The target was a Cupin 2 conserved barrel domain protein from Synergistales, possibly one domain of a longer chain. Its site spanned strands and loops that mixed charged, polar and hydrophobic side chains.

Target sequence: MIRKFHDMTPVRRENLQGGDGGSWNRYAIAPHDDLDGSHFRMIGTIRLDPGASVGEHEHLTNEELYVIMEGEGLYTEDGVEHKVSPGDMLVLQRGHSHSIRNVGKGHLTFLAVIVD

Starting nanobody (VHH) sequence: EVQLVESGGGLVQPGGSLTLSCAASGFTFSDFDLAWYRQAPGKKRELVAGINTRGRINYMDSVKGRFTISRDNAKNSVYLQMNSLRAEDTAVYYCAAARNGLVMTLLYWGQGTLVTVSS

A model of the two together, with the target as the first chain:
Amino acid sequence: MIRKFHDMTPVRRENLQGGDGGSWNRYAIAPHDDLDGSHFRMIGTIRLDPGASVGEHEHLTNEELYVIMEGEGLYTEDGVEHKVSPGDMLVLQRGHSHSIRNVGKGHLTFLAVIVD
Amino acid sequence: EVQLVESGGGLVQPGGSLTLSCAASGFTFSDFDLAWYRQAPGKKRELVAGINTRGRINYMDSVKGRFTISRDNAKNSVYLQMNSLRAEDTAVYYCAAARNGLVMTLLYWGQGTLVTVSS
Repeated sequence: MIRKFHDMTPVRRENLQGGDGGSWNRYAIAPHDDLDGSHFRMIGTIRLDPGASVGEHEHLTNEELYVIMEGEGLYTEDGVEHKVSPGDMLVLQRGHSHSIRNVGKGHLTFLAVIVD
Repeated sequence: EVQLVESGGGLVQPGGSLTLSCAASGFTFSDFDLAWYRQAPGKKRELVAGINTRGRINYMDSVKGRFTISRDNAKNSVYLQMNSLRAEDTAVYYCAAARNGLVMTLLYWGQGTLVTVSS
């Protein structure tokens, strides 16, 4: 499957996982897509507004990868804060929790991938 | 009202077996991933086993080969078969149910059932 950039319509999201502010999300595989035989539950980019965040949440049965593409973030994993910048790869395994906040002046953009 | 009610905890000798059950109500059970967590005194809560809506299973390393998670969607129940129990398995065991939404993950917890592994 190929998802061209121009075919992924941006979707506005507010208060992801109970966080602050909003984002523009583009999905190659949206949450709840029924992609038969796939282990991917979601593949997309999240572009957080200045000061916005994805709130703390836990992954019971899946893992999540973030790849920072643009901006500066504050990533919290199991209560421990980490500054993150473009090129950083953030892996959350099952049974752990995380959040991320845009602490830069511009947008914070990252690829997000959820795998069963 | 959402409820997750654990049962089957108790005192067991090392090497023994227990089956934990969790009965769910107040939500569409088949739409939720299920998991068992445990918390020993003075320790952080940890994921023991999970089973997703597609039937895919994960275990923490220390319980692989000893514990088996299963779900019965017709009975709105999730189970943990615990074999070859060790003193280190002593903890309060919690049932958890989660559904990832477009904006927010719904996450529900049970009240827990105590498992004590002791001579």

All structures and binding effects here were computed, not measured. Residues are numbered sequentially along each chain, not by an antibody scheme.

In the starting design, CDR1 and CDR2 faced target H39, R41, T61, R94 and D116. CDR3 reached target L16, Q17, P31, H32 and L60, while the framework met target E58, L60, R94 and G95. Each mutant was made from the best design so far and compared with it.

It seemed that D to W at position 33, in CDR1, was highly unfavorable to predicted binding. The aspartate had formed a salt bridge with target R41 and a hydrogen bond to target T61. With tryptophan the binder could not be placed reliably, probably because a bulky ring had replaced a well-paired charge.

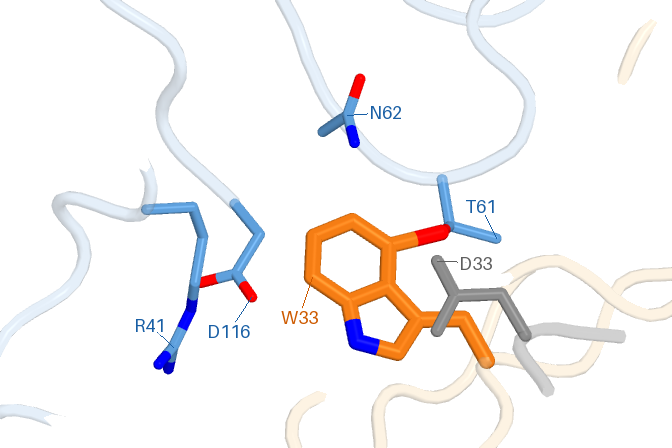
D to W at position 33, with the old side chain gray, the new one orange and target R41, T61, N62 and D116 blue. Here and below, any dashes link polar atoms that lie close in one sampled model; a bond that most other predictions lack is treated as absent in the text.

The mutant with A to I at position 97, in CDR3, fell far short of the starting design in modelled binding. The alanine had only grazed target L60, yet isoleucine left no dependable binding arrangement. The base of the loop may have lacked room for a branched side chain.

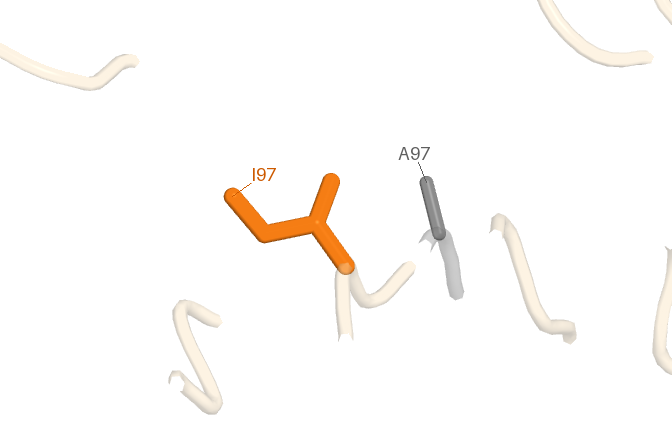
A to I at position 97, with no target residue near enough to draw.

The likely effect of N to F at position 52, in CDR2, was weaker predicted binding. The ring lay against target T61 and D116 but could not reproduce the asparagine's hydrogen bond to D116, a plausible cause of the decline. Binder Y37 also lost its hold on target E58.

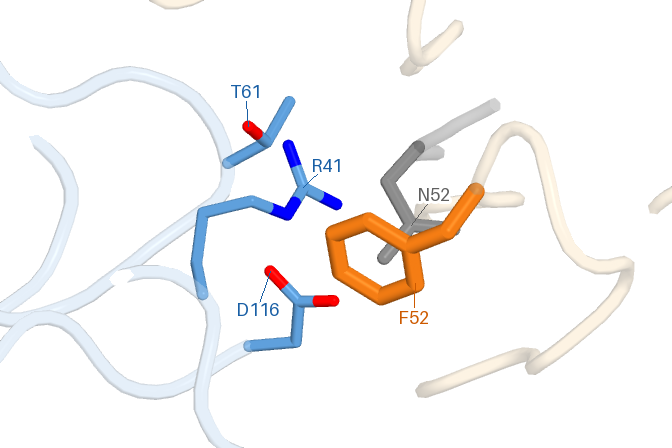
N to F at position 52, with target R41, T61 and D116.

For T to H at position 105, in CDR3, the computed strength of binding shrank. Histidine kept the backbone hydrogen bond to target Q17 and reached target H57 and the E58 backbone. These gains apparently did not repay the loss of threonine's other hydrogen bond to Q17 and of binder V103's contact with target L16.

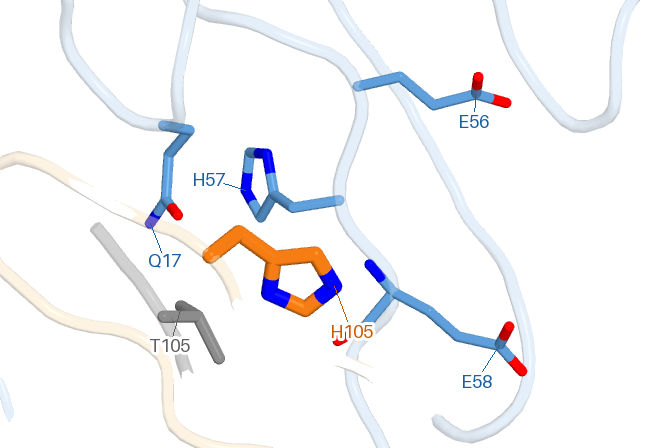
T to H at position 105, with target Q17, H57 and E58.

G to L at position 101, in CDR3, was a predicted setback. Glycine had brushed target P31 and H32, whereas leucine found no lasting partner. Binder N52 and V103 also lost their packing against target T61 and L16, respectively, suggesting a disturbance beyond the mutated residue.

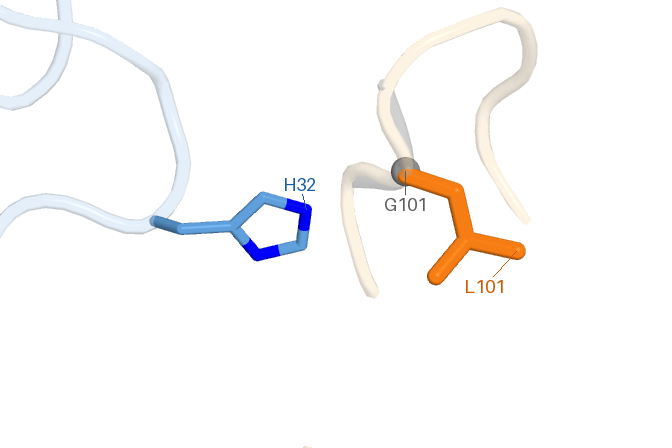
G to L at position 101, with target H32.

With L to F at position 34, in CDR1, the complex was expected to form more readily. Both residues made only marginal contact with target T61, so direct contacts did not explain the gain. The ring may have adjusted the neighboring loops, since binder R56 gained a salt bridge with target D116. The mutation was carried forward.

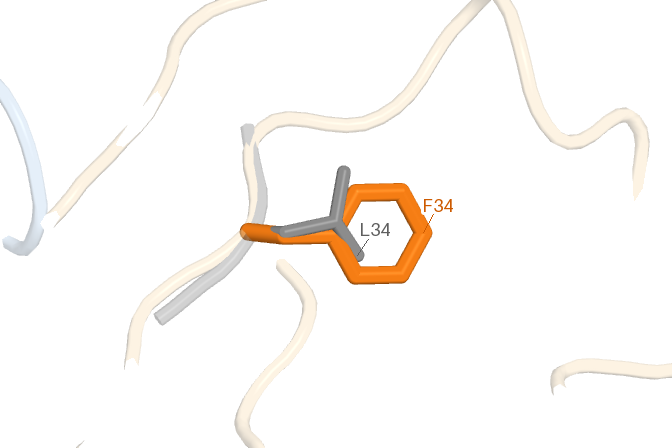
L to F at position 34, with no target residue near enough to draw.

Together, G to L at position 50 and N to L at position 100 seemed favorable to modelled binding. In CDR2, L50 rested on target T61 and R94, where glycine had scarcely reached T61. In CDR3, L100 exchanged a backbone hydrogen bond to target H32 for packing against target P31 and I114. Binder Y37 switched its hydrogen bonding from target E58 to the backbone of target L60 and G95, and binder W109 met L60. Better hydrophobic filling probably helped, though neither mutation could be credited alone. Both were kept.

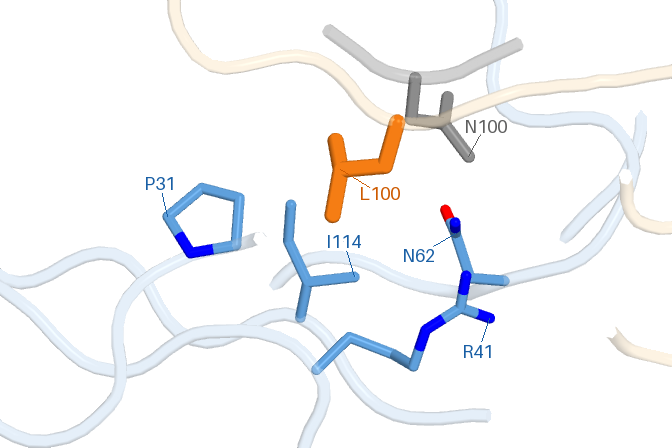
N to L at position 100, with target P31, R41, N62 and I114.

The mutant with L to Y at position 107, in CDR3, paralleled the best design so far in predicted binding. Tyrosine retained the contacts with target E58 and L60 and added target H57. The extra surface brought no evident benefit, and leucine stayed.

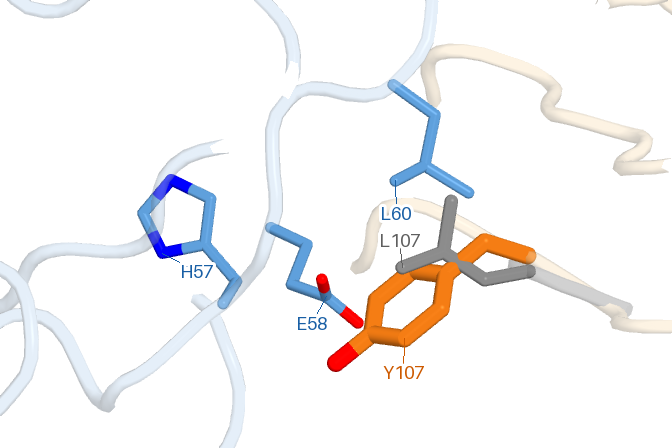
L to Y at position 107, with target H57, E58 and L60.

The expected effect of L to R at position 107 was neither stronger nor weaker binding. Arginine also added target H57 to E58 and L60, without forming a salt bridge. Any of the three side chains apparently supplied enough nonpolar surface, and leucine was again retained.

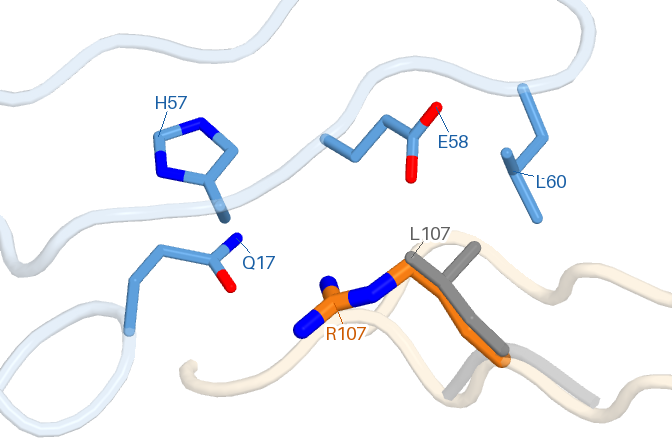
L to R at position 107, with target Q17, H57, E58 and L60.

For N to D at position 58, in CDR2, the computed strength of binding held steady. A faint contact with target R94 became a salt bridge, but binder R56 now lay near that same positive charge, perhaps cancelling the benefit. The mutation was not kept.

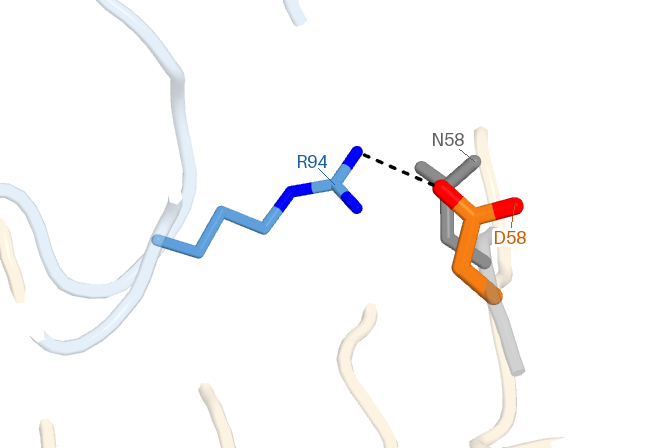
N to D at position 58, with target R94.

M to L at position 104, in CDR3, was predicted to be a neutral change. Both side chains leaned on target Q17, which seemed to accept either hydrophobic shape. Methionine remained.

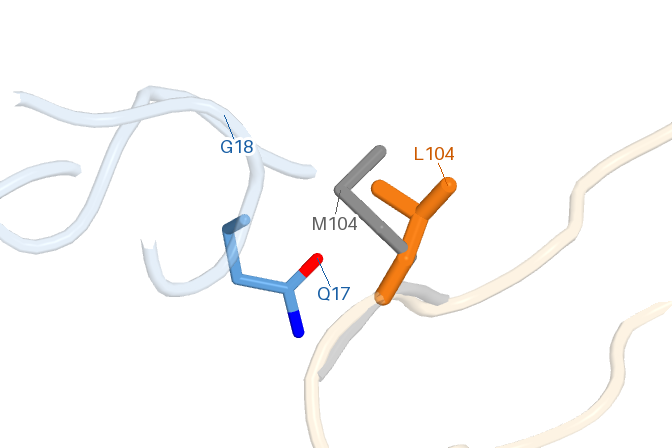
M to L at position 104, with target Q17 and G18.

With R to Q at position 54, in CDR2, the complex was expected to form about as readily. Arginine had donated hydrogen bonds to the backbone of target D33, S38 and F40, while glutamine made no consistent contact. Relief of repulsion from target R41 may have offset that loss. Arginine stayed.

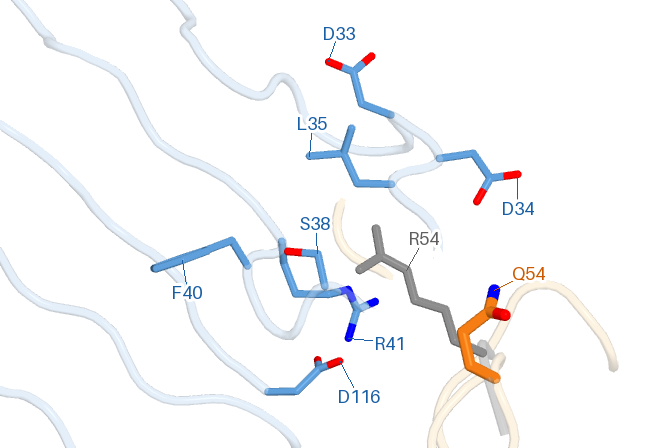
R to Q at position 54, with target D33, S38, F40, R41 and D116.

It seemed that N to D at position 52 was strongly unfavorable to computed binding. Asparagine had hydrogen-bonded to target D116, and with aspartate no trustworthy complex emerged. Aspartate had a similar shape but presumably set one negative charge against another. Like phenylalanine earlier, it lacked a side-chain hydrogen bond donor.

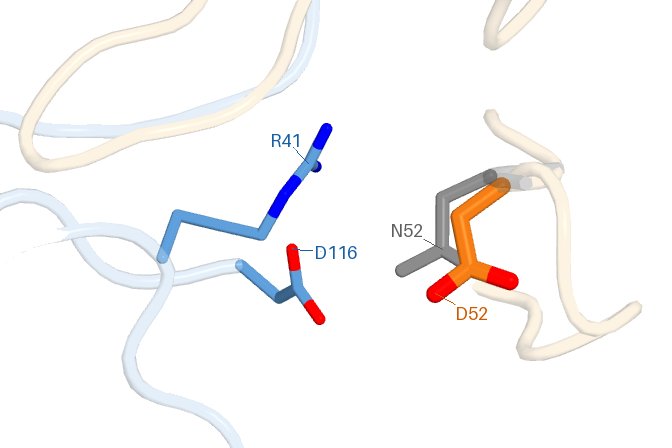
N to D at position 52, with the mutant laid onto the earlier design's pose beside target R41 and D116.

The mutant with L to D at position 102, in CDR3, roughly matched the best design so far in modelled binding. It traded packing against target P31 and H32 for a salt bridge with target R13, apparently an even exchange, and was not carried forward.

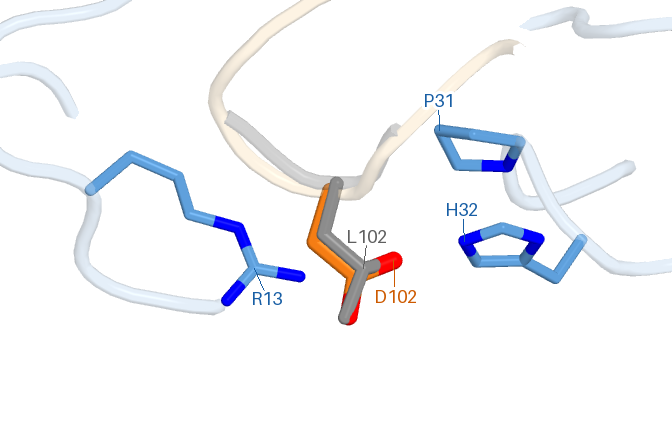
L to D at position 102, with target R13, P31 and H32.

The predicted effect of G to I at position 101 was weaker binding. Isoleucine engaged target H32 more fully than glycine had, but binder L100 lost target I114 and binder L102 lost target P31. Together with the leucine result, this suggested that the loop relied on glycine's small size or backbone freedom.

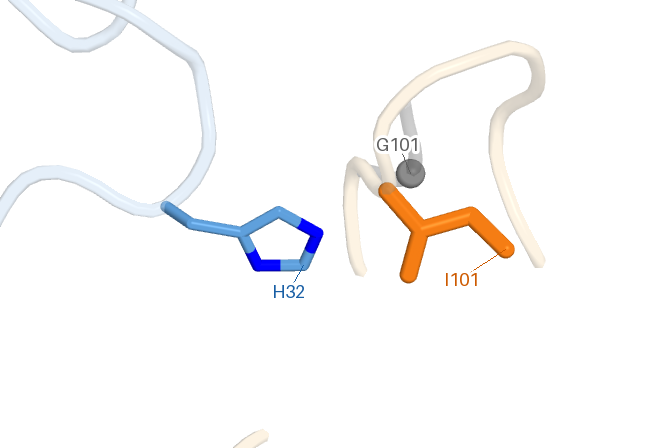
G to I at position 101, with target H32.

For R to D at position 54, the computed strength of binding shrank sharply. The hydrogen bonds to the target backbone disappeared, aspartate found no stable partner, and the binder docked differently. Because glutamine had been tolerated, the likelier cause was a negative charge near target D33 and D116.

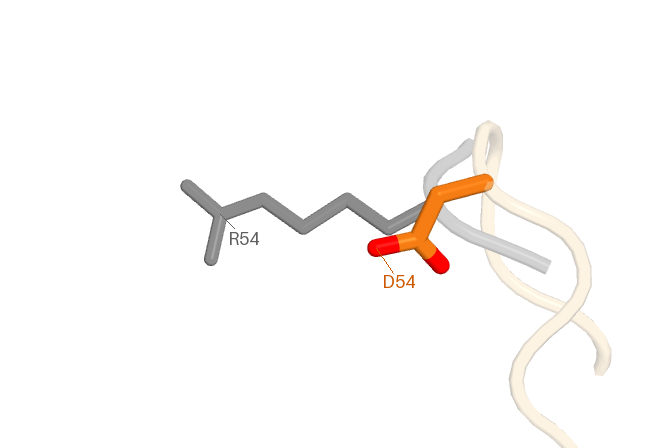
R to D at position 54, with the old binder laid onto the new pose and no target residue near enough to draw.

L to Y at position 102 amounted to a neutral change in predicted binding. Tyrosine kept target P31 and H32, added target R13 and A30, and hydrogen-bonded to the P31 backbone. As with aspartate, new contacts brought no clear advantage, so leucine remained.

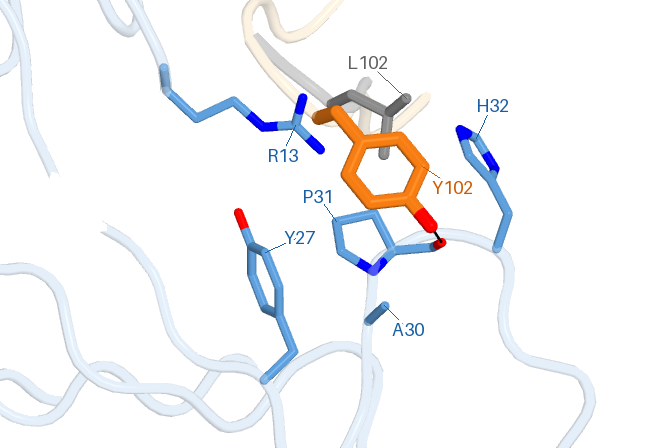
L to Y at position 102, with target R13, A30, P31 and H32.

With T to N at position 105, the complex was expected to form more readily. Asparagine preserved threonine's hydrogen bonding to target Q17 and also packed against it. Binder V103 gained further backbone hydrogen bonding to Q17, although binder L100 let go of target P31. The compact amide probably fitted Q17 better than threonine or histidine did, and it was kept.

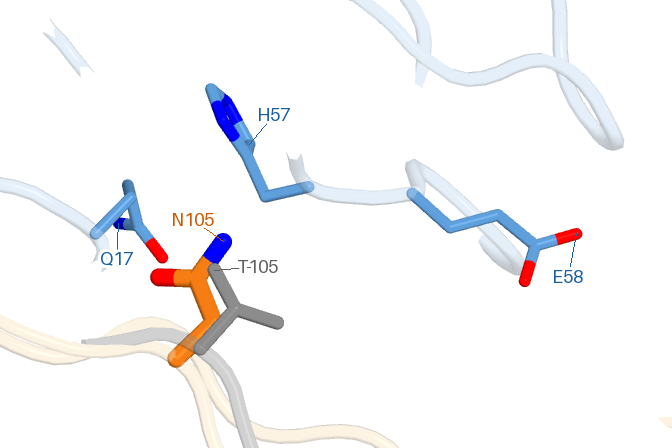
T to N at position 105, with target Q17, H57 and E58.

That mutant was the best overall, combining L to F at position 34, G to L at position 50, N to L at position 100 and T to N at position 105. Its interface was modelled with confidence, and its predicted binding was far better than that of the starting design.

Final sequence: EVQLVESGGGLVQPGGSLTLSCAASGFTFSDFDFAWYRQAPGKKRELVALINTRGRINYMDSVKGRFTISRDNAKNSVYLQMNSLRAEDTAVYYCAAARLGLVMNLLYWGQGTLVTVSS

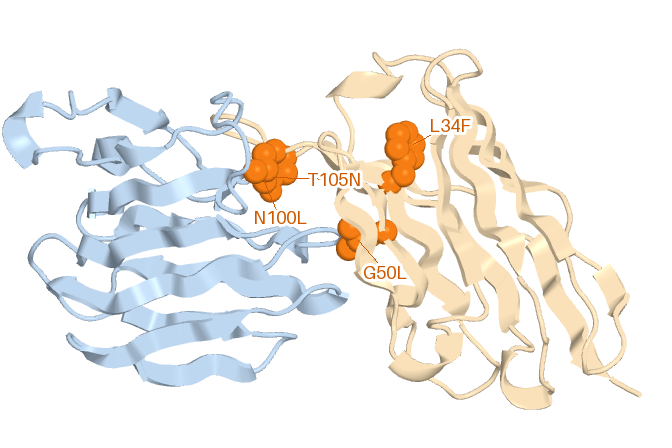
The whole final complex, with the target pale blue, the binder pale orange and the side chains that differ from the start as orange spheres.

Overall, the predictions favored compact polar side chains matched to specific partners: binder D33 with target R41 and T61, binder N52 with target D116, and binder N105 with target Q17. Around these they favored F34 and the leucine pair at binder positions 50 and 100, which covered target T61, R94, R41 and I114. Binder positions 58, 102, 104 and 107 tolerated the alternatives tried, as did position 54 with glutamine, so added contacts alone were a poor guide. The predictions argued against large rings at binder positions 33, 52 and 105, bulkier replacements for binder A97 and G101, and negative charge at positions 52 and 54, near target D116.